# A minibinder against a Sulfuricurvum class IV aminotransferase

The starting design was a 66-residue minibinder that rested a helix, a tyrosine-rich loop and a strand against its target, a class IV aminotransferase from Sulfuricurvum.

Target sequence: MLLETIRCEHKEAKHLPYHQKRLELACQALGITKRYDLKALITPPDEKLYRCRFLYDQQGYSIEFHPYFPKKISSLKLITCDSLEYPLKYADREVLNALFELRAECDDVLIIKNGCLSDTTIANIALQIDGVWLTPDKPLLRGTTRARLIDEGFLTPAPLRPSDIAKATKIALMNAMVGFIEVENGIIP

Starting binder: LDPSYLEFLRRVLRRQPNEPNLTVRRRRNSSRRRSYYDYYYDYYDPYSYNPYGYGDGYTYIIIVRQ

In silico complex, binder last:
Amino acid sequence: MLLETIRCEHKEAKHLPYHQKRLELACQALGITKRYDLKALITPPDEKLYRCRFLYDQQGYSIEFHPYFPKKISSLKLITCDSLEYPLKYADREVLNALFELRAECDDVLIIKNGCLSDTTIANIALQIDGVWLTPDKPLLRGTTRARLIDEGFLTPAPLRPSDIAKATKIALMNAMVGFIEVENGIIP
Amino acid sequence: LDPSYLEFLRRVLRRQPNEPNLTVRRRRNSSRRRSYYDYYYDYYDPYSYNPYGYGDGYTYIIIVRQ
């Protein structure tokens, strides 16, 4: 079972072309022959901000609209996990949930894989170095917001190491729900 | 029935007029006990306040499954 997480606000599902492309690639990778048109299927219930969960497989789909109340993200805990593979957006997040519990006093973890920075448990990251926003070129998951911001020329993919954190003037997170937000206090080893 | 829910149901049915396996539900964001279980099984977003503990309103669910 796979998942798309879609921001719905003002009765509009945001950035559907990017979600649709990721859904189609995932269906191709898993041999899912069902065709799901997100624009046709997603009917936001009202004007409020929702986290839309589109869950799908070969047998069908479900759509959930959860009210969303964003909070500030102040700090990330560095955690190494070289064995982690998360190439598709699975509905099962057990491994990511287990890593999240290692955050200690921080709001989330920042995962180091094979000596490179990758993702948090639910977001891609970026570092601002010399006025340029850089994002890991080997993320755990190719986020839809990451893809959009690369296409718009806002982000540049690069290999980023833990040592590059000290070179950064700003650290940011991105996913479909938060868009692109800066981390207030930064990264704690 | 609540008129806003009937409008939502009507819009969903209009967009999927020939779907025999369609279920539409609405669930009130409930007591703290229920939101604890929903957090572990249905809702996991550390960048949001938990709607089942803090928010008024509803979770809306559409299911199409064989």

All structures and binding outcomes here were computed, and none was measured.

In the binder's first helix, F8, R11 and R15 lay along the target's K39 to P45 stretch. In the loop, binder Y47 sat in a pocket lined by target I73, I122, A123, L173 and V178, and hydrogen-bonded to target D108 and T120. Binder Y60, I62 and V64 paired their backbones with the target strand running from Y61 to F65.

Each variant was built on and compared with the reference, the best design so far, initially the starting design.

## Y44F/Y49R/Q66D

Y44F/Y49R/Q66D was predicted to destabilize the complex. Binder F44 lost contact with target N97, and binder R49 traded packing against target P70 for a hydrogen bond to its backbone. Binder D66 gained a salt bridge to target K34, which apparently did not offset the other changes.

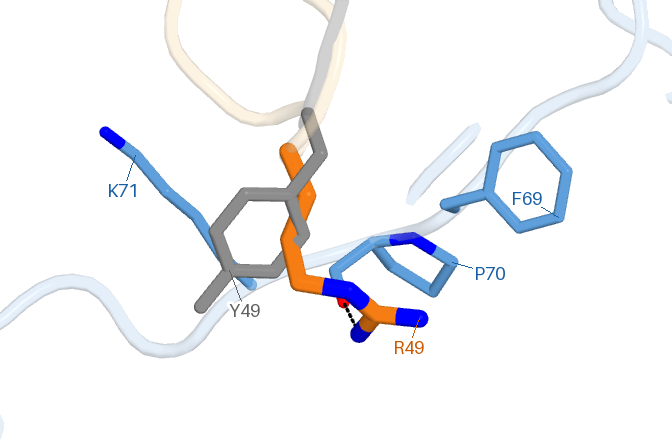
Binder Y49R is shown with the old side chain in gray, the new one in orange, and target F69, P70 and K71 in blue. The close-ups each come from a single predicted structure, whose polar contacts are dashed; some don't hold up in repeat predictions, and the text doesn't count them.

## P46I/Y60L/I62M

With P46I/Y60L/I62M, the prediction was a large destabilization, and the binder could not be placed reliably. Binder P46 had rested against target F100 and I122, and binder Y60 against target P45, Y50 and F65. Losing the proline's rigidity or the tyrosine's broad face may have loosened the fit.

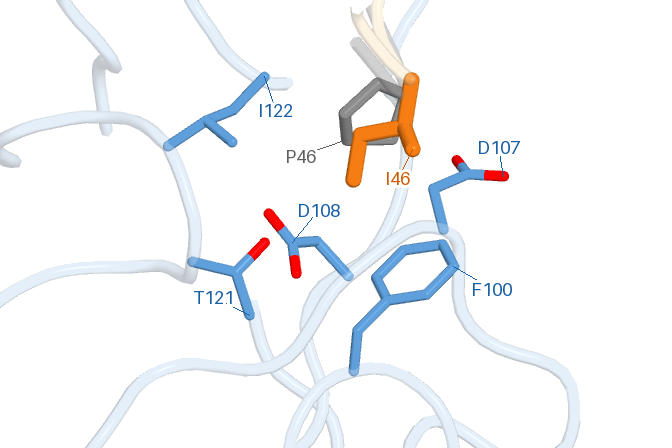
Binder P46I is shown with target F100, D108 and I122.

## E7D/P46D/G55K

E7D/P46D/G55K was predicted to destabilize the complex strongly. Binder D46 left the proline's site on target F100 and I122 for target R51, Y68 and M177, plausibly because a carboxylate suits that nonpolar patch poorly. Neither D7 nor K55 of the binder made lasting contact.

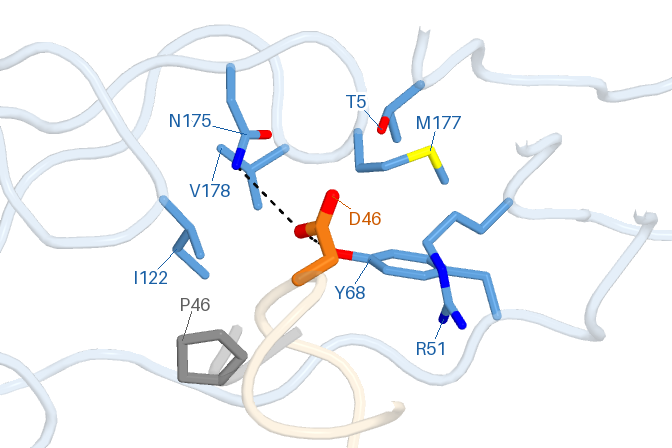
Binder P46D is shown near target R51, Y68 and M177, with the old binder laid onto the new pose.

## R11W/Y47L/Y60I

A large destabilization was predicted for R11W/Y47L/Y60I, which had no dependable placement. The edits altered the helix, loop and strand together. Leucine at binder position 47 cannot make the tyrosine's side-chain hydrogen bonds to target D108 and T120, a likely contributor.

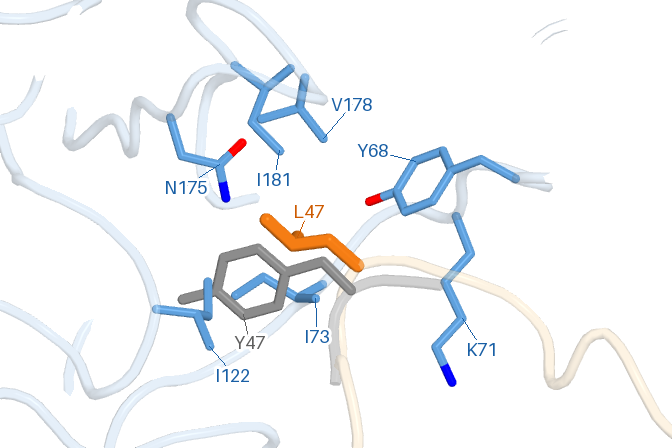
Binder Y47L is shown with target Y68, I73, I122 and V178.

## R14E/Y44F/D56G

R14E/Y44F/D56G was predicted to stabilize the complex and became the reference. Binder F44 kept target F100 but lost target N97, binder G56 grazed target P67, and binder E14 made no lasting contact. These contacts do not explain the gain. Y44F had also appeared in a destabilized variant, so it could not be credited alone.

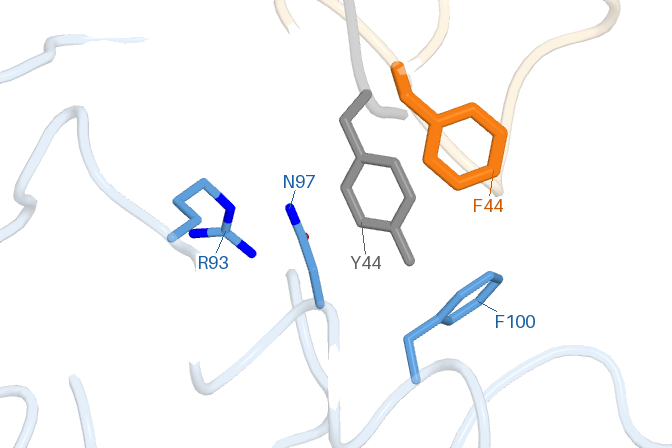
Binder Y44F is shown with target R93, N97 and F100.

## P46Y/G56L/Y60I

The model predicted that P46Y/G56L/Y60I would greatly destabilize the complex. The binder shifted, leaving its Y46 and L56 without stable partners. Binder I60 kept its backbone pairing with target F65 but no longer reached target Y50, as might be expected of a shorter side chain.

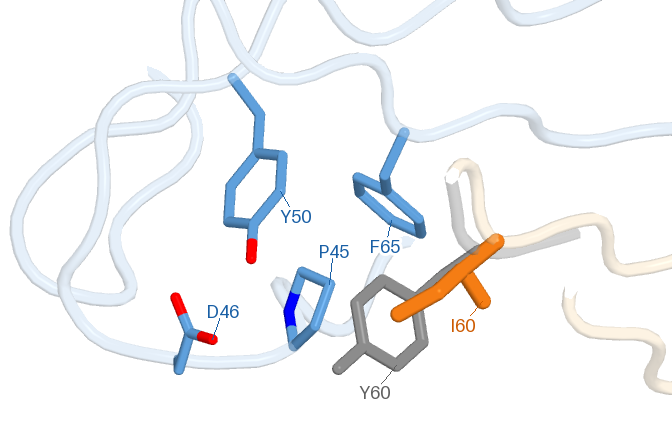
Binder Y60I is shown with target P45, Y50 and F65.

## R11W/S48W/G56F

R11W/S48W/G56F was predicted to destabilize the complex severely. Binder W11 lost the arginine's hydrogen bonds to the backbone of target P44 and P45, and binder W48 lost the serine's bond to target F69, which binder F56 now touched. The binder moved, perhaps to accommodate the added bulk, and its R15 let go of the backbone of target K39 and A40.

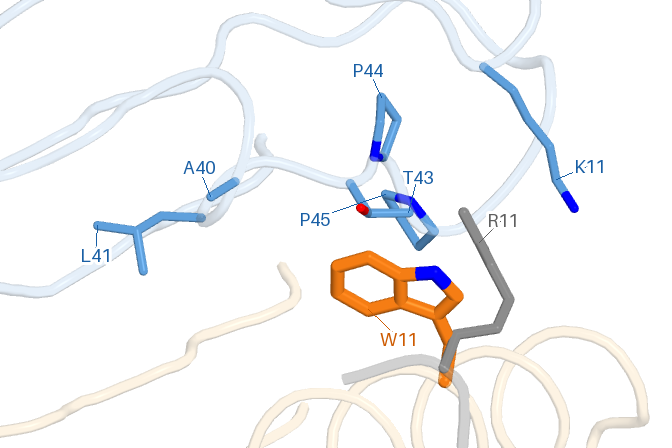
Binder R11W is shown with target T43, P44 and P45.

## Y47W/G56Y/R65K

In the prediction, Y47W/G56Y/R65K destabilized the complex. Binder W47 occupied the same pocket and still bonded to target D108, but not to target T120, suggesting that an indole only partly replaces the tyrosine's hydroxyl. Binder K65 preserved the salt bridge to target D57. Binder Y56 settled against target F69, while binder Y49 lost its packing there.

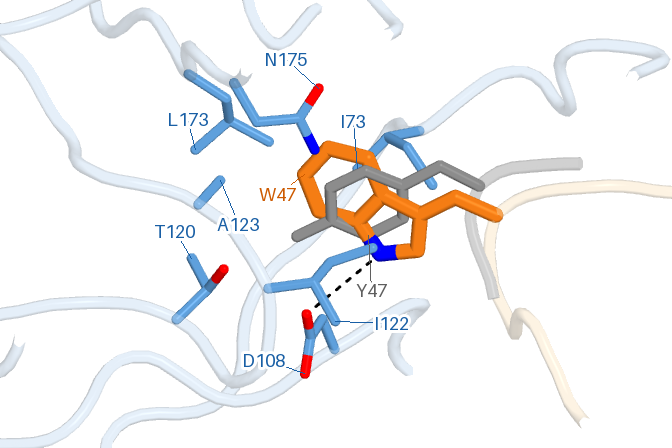
Binder Y47W is shown with target I73, D108, T120 and I122.

## Y47W/Y58Q/R65A

For Y47W/Y58Q/R65A, the predicted destabilization was large, and the binder's position was uncertain. Tryptophan had fitted the pocket in the previous variant, so the accompanying edits probably mattered. Binder A65 could not form a salt bridge to target D57, and Y58Q removed a ring that had brushed target Y50, F65 and P67.

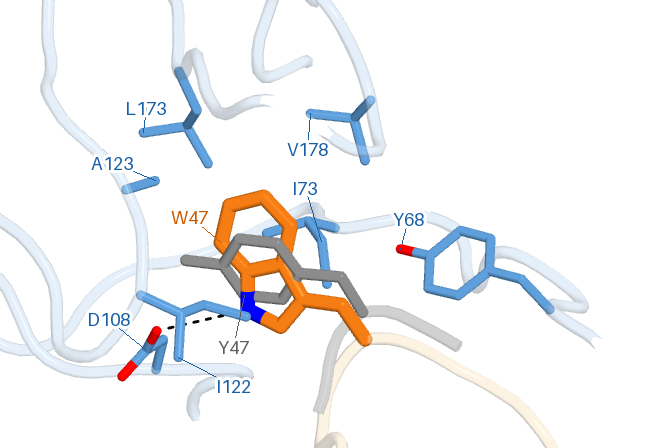
Binder Y47W is shown with target Y68, D108, L173 and V178.

## R11L/D42V/Y49Q

R11L/D42V/Y49Q was predicted to destabilize the complex sharply, leaving no trustworthy pose. Leucine cannot supply the side-chain hydrogen bonds that binder R11 gave to target P44 and P45, and Y49Q removed a ring from target F69, P70 and K71. Binder D42 had only skimmed target R53, though valine may have suited the binder's second helix poorly.

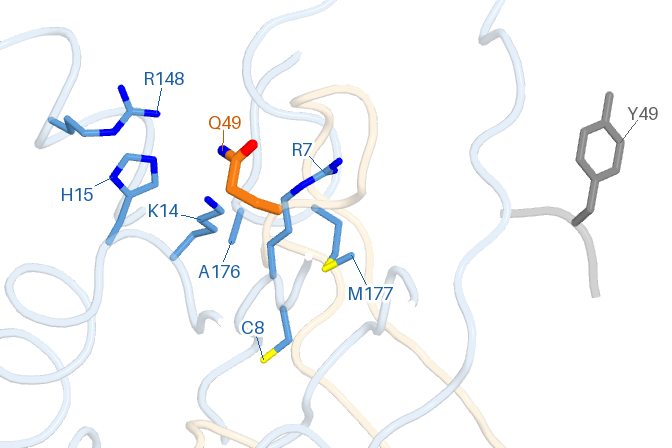
Binder Y49Q is shown with target R7, K14, R148 and M177, with the variant laid onto the earlier design's pose.

## N29H/Y40R/D45E

A strong destabilization was computed for N29H/Y40R/D45E. Binder R40 lost the tyrosine's hydrogen bond to target E101. Binder E45 kept its charge yet lost both the salt bridge to target R51 and contact with target Y68, hinting that length matters there. Binder H29 made closer contact with target P67.

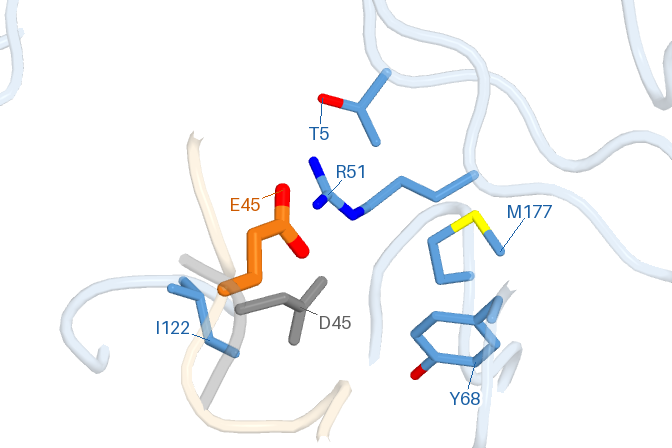
Binder D45E is shown with target R51, Y68 and M177.

## Y52P/G57T/I63T

Y52P/G57T/I63T was predicted to stabilize the complex, and these edits joined R14E/Y44F/D56G in the reference. Binder T57 gained contact with target P67, and binder T63 hydrogen-bonded to target S62, which the isoleucine had only grazed. Binder P52 had no lasting partner but may have stiffened the loop. Together these changes seemed to outweigh a lost hydrogen bond from binder S48 to target F69.

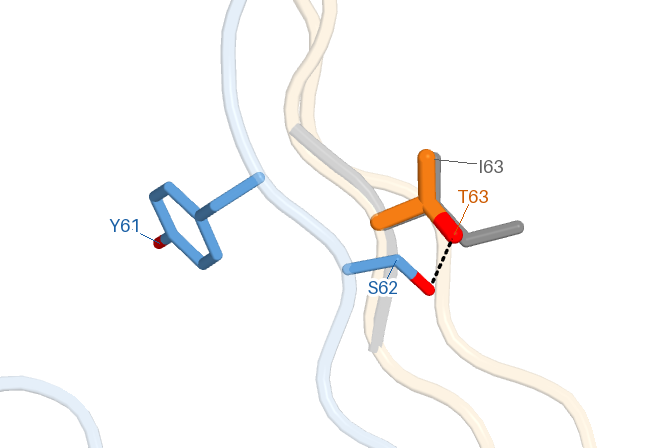
Binder I63T is shown with target Y61 and S62.

## D42P/Y49E/I62V

D42P/Y49E/I62V left predicted stability about unchanged, and the reference stayed as it was. Binder E49 gave up packing against target F69 and P70 but kept the backbone bond to target F69, while binder V62 still paired with target I63. The backbone may matter more than the side chain at these positions. Binder P42 made only glancing contact with target R53.

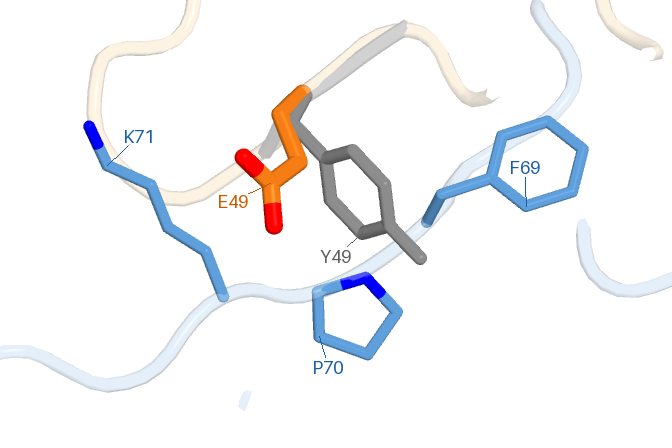
Binder Y49E is shown with target F69, P70 and K71.

## F8L/Y49H/R65A

The complex was predicted to be destabilized by F8L/Y49H/R65A. Binder A65 lost the salt bridge to target D57, binder L8 exchanged target P44 for target T43, and binder H49 lost target P70. Since the previous variant had tolerated less packing at binder position 49, the other edits were the likelier causes.

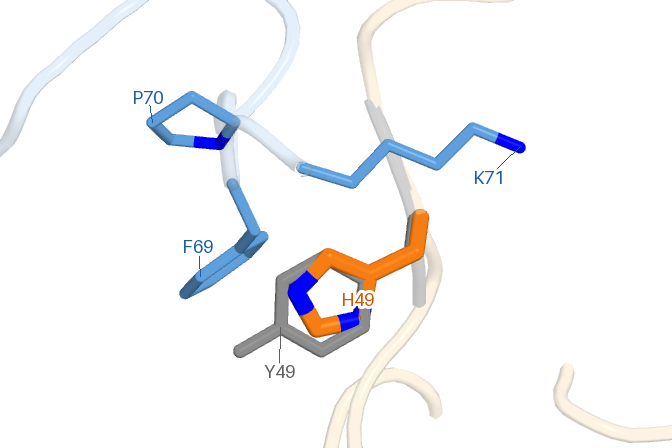
Binder Y49H is shown with target F69, P70 and K71.

## Y43W/Y60K/R65N

Y43W/Y60K/R65N was predicted to destabilize the complex greatly, and no reliable pose emerged. Y60K introduced a charge where the binder had covered the largely nonpolar target P45, Y50 and F65, probably a poor match. R65N removed the charge that had paired with target D57, whereas binder Y43 had made only marginal contact.

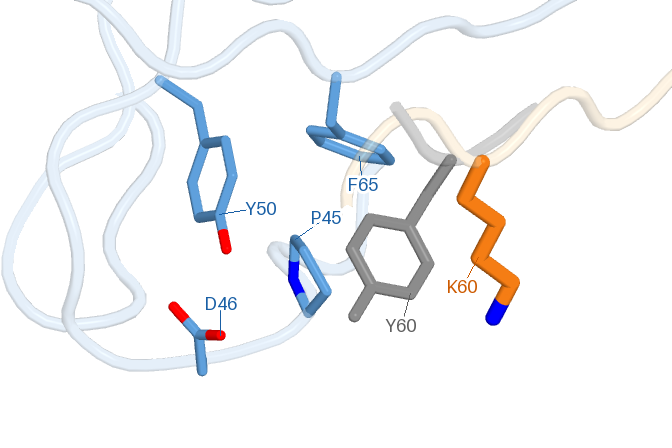
Binder Y60K is shown with target P45, D46, Y50 and F65.

## R15A/P51E/R65Y

R15A/P51E/R65Y destabilized the modelled complex. Binder A15 lost the arginine's hydrogen bonds to target K39, A40 and T43, and binder E51 lost contact with target F69. Binder Y65 lay against target Q59, G60 and Y61 but gave up the salt bridge to target D57. The new packing apparently did not repay those losses.

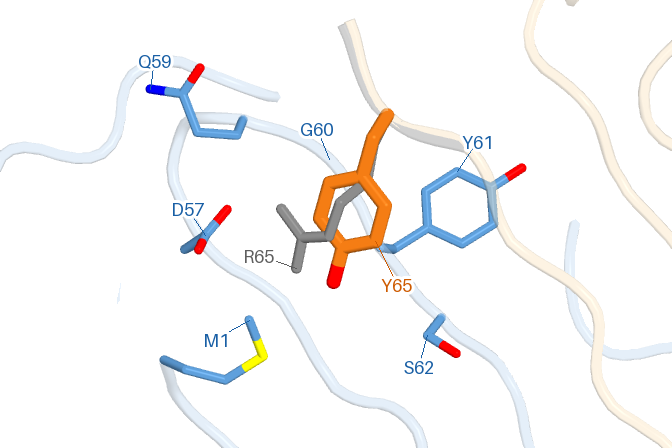
Binder R65Y is shown with target D57, Q59, G60 and Y61.

## The final design and what the predictions favored

The best design carried R14E/Y44F/Y52P/D56G/G57T/I63T. It was predicted to form a more stable complex than the starting design, with a confidently modelled interface.

Final binder: LDPSYLEFLRRVLERQPNEPNLTVRRRRNSSRRRSYYDYYYDYFDPYSYNPPGYGGTYTYIITVRQ

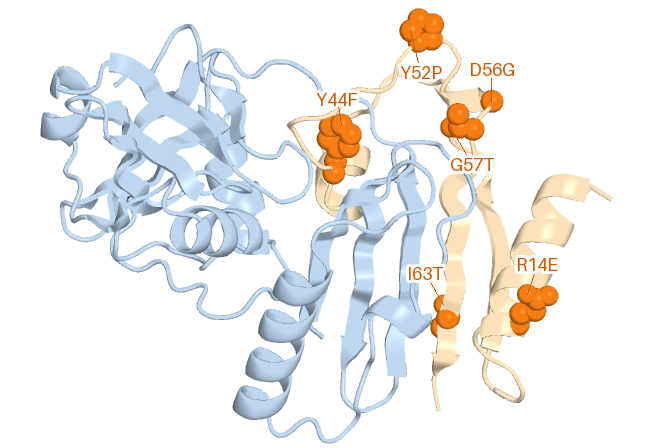
The final complex is shown with the target in pale blue, the binder in pale orange, and side chains that differ from the start as orange spheres.

Because edits always came in groups, preferences at single positions are inferences. In the binder's loop, the predictions favored a short acidic D45 near target R51 and Y68, a rigid P46 against target F100 and I122, and a tyrosine at 47 that filled the nonpolar pocket while bonding to target D108 and T120. In the first helix, they favored an aromatic F8 against target P45, and arginines at 11 and 15 that could reach the target's backbone.

In and beside the binder's pairing strand, they favored an aromatic Y60 over target P45, Y50 and F65, an arginine at 65 opposite target D57, and threonines at 57 and 63 beside target P67 and S62. Binder positions 42, 49 and 62 tolerated some change.

The predicted gains came from edits around these main contacts. The predictions argued against replacing binder R11, P46, Y47, Y60 or R65, since every variant that did so fared worse, including those with substitutions as conservative as Y47W and R65K.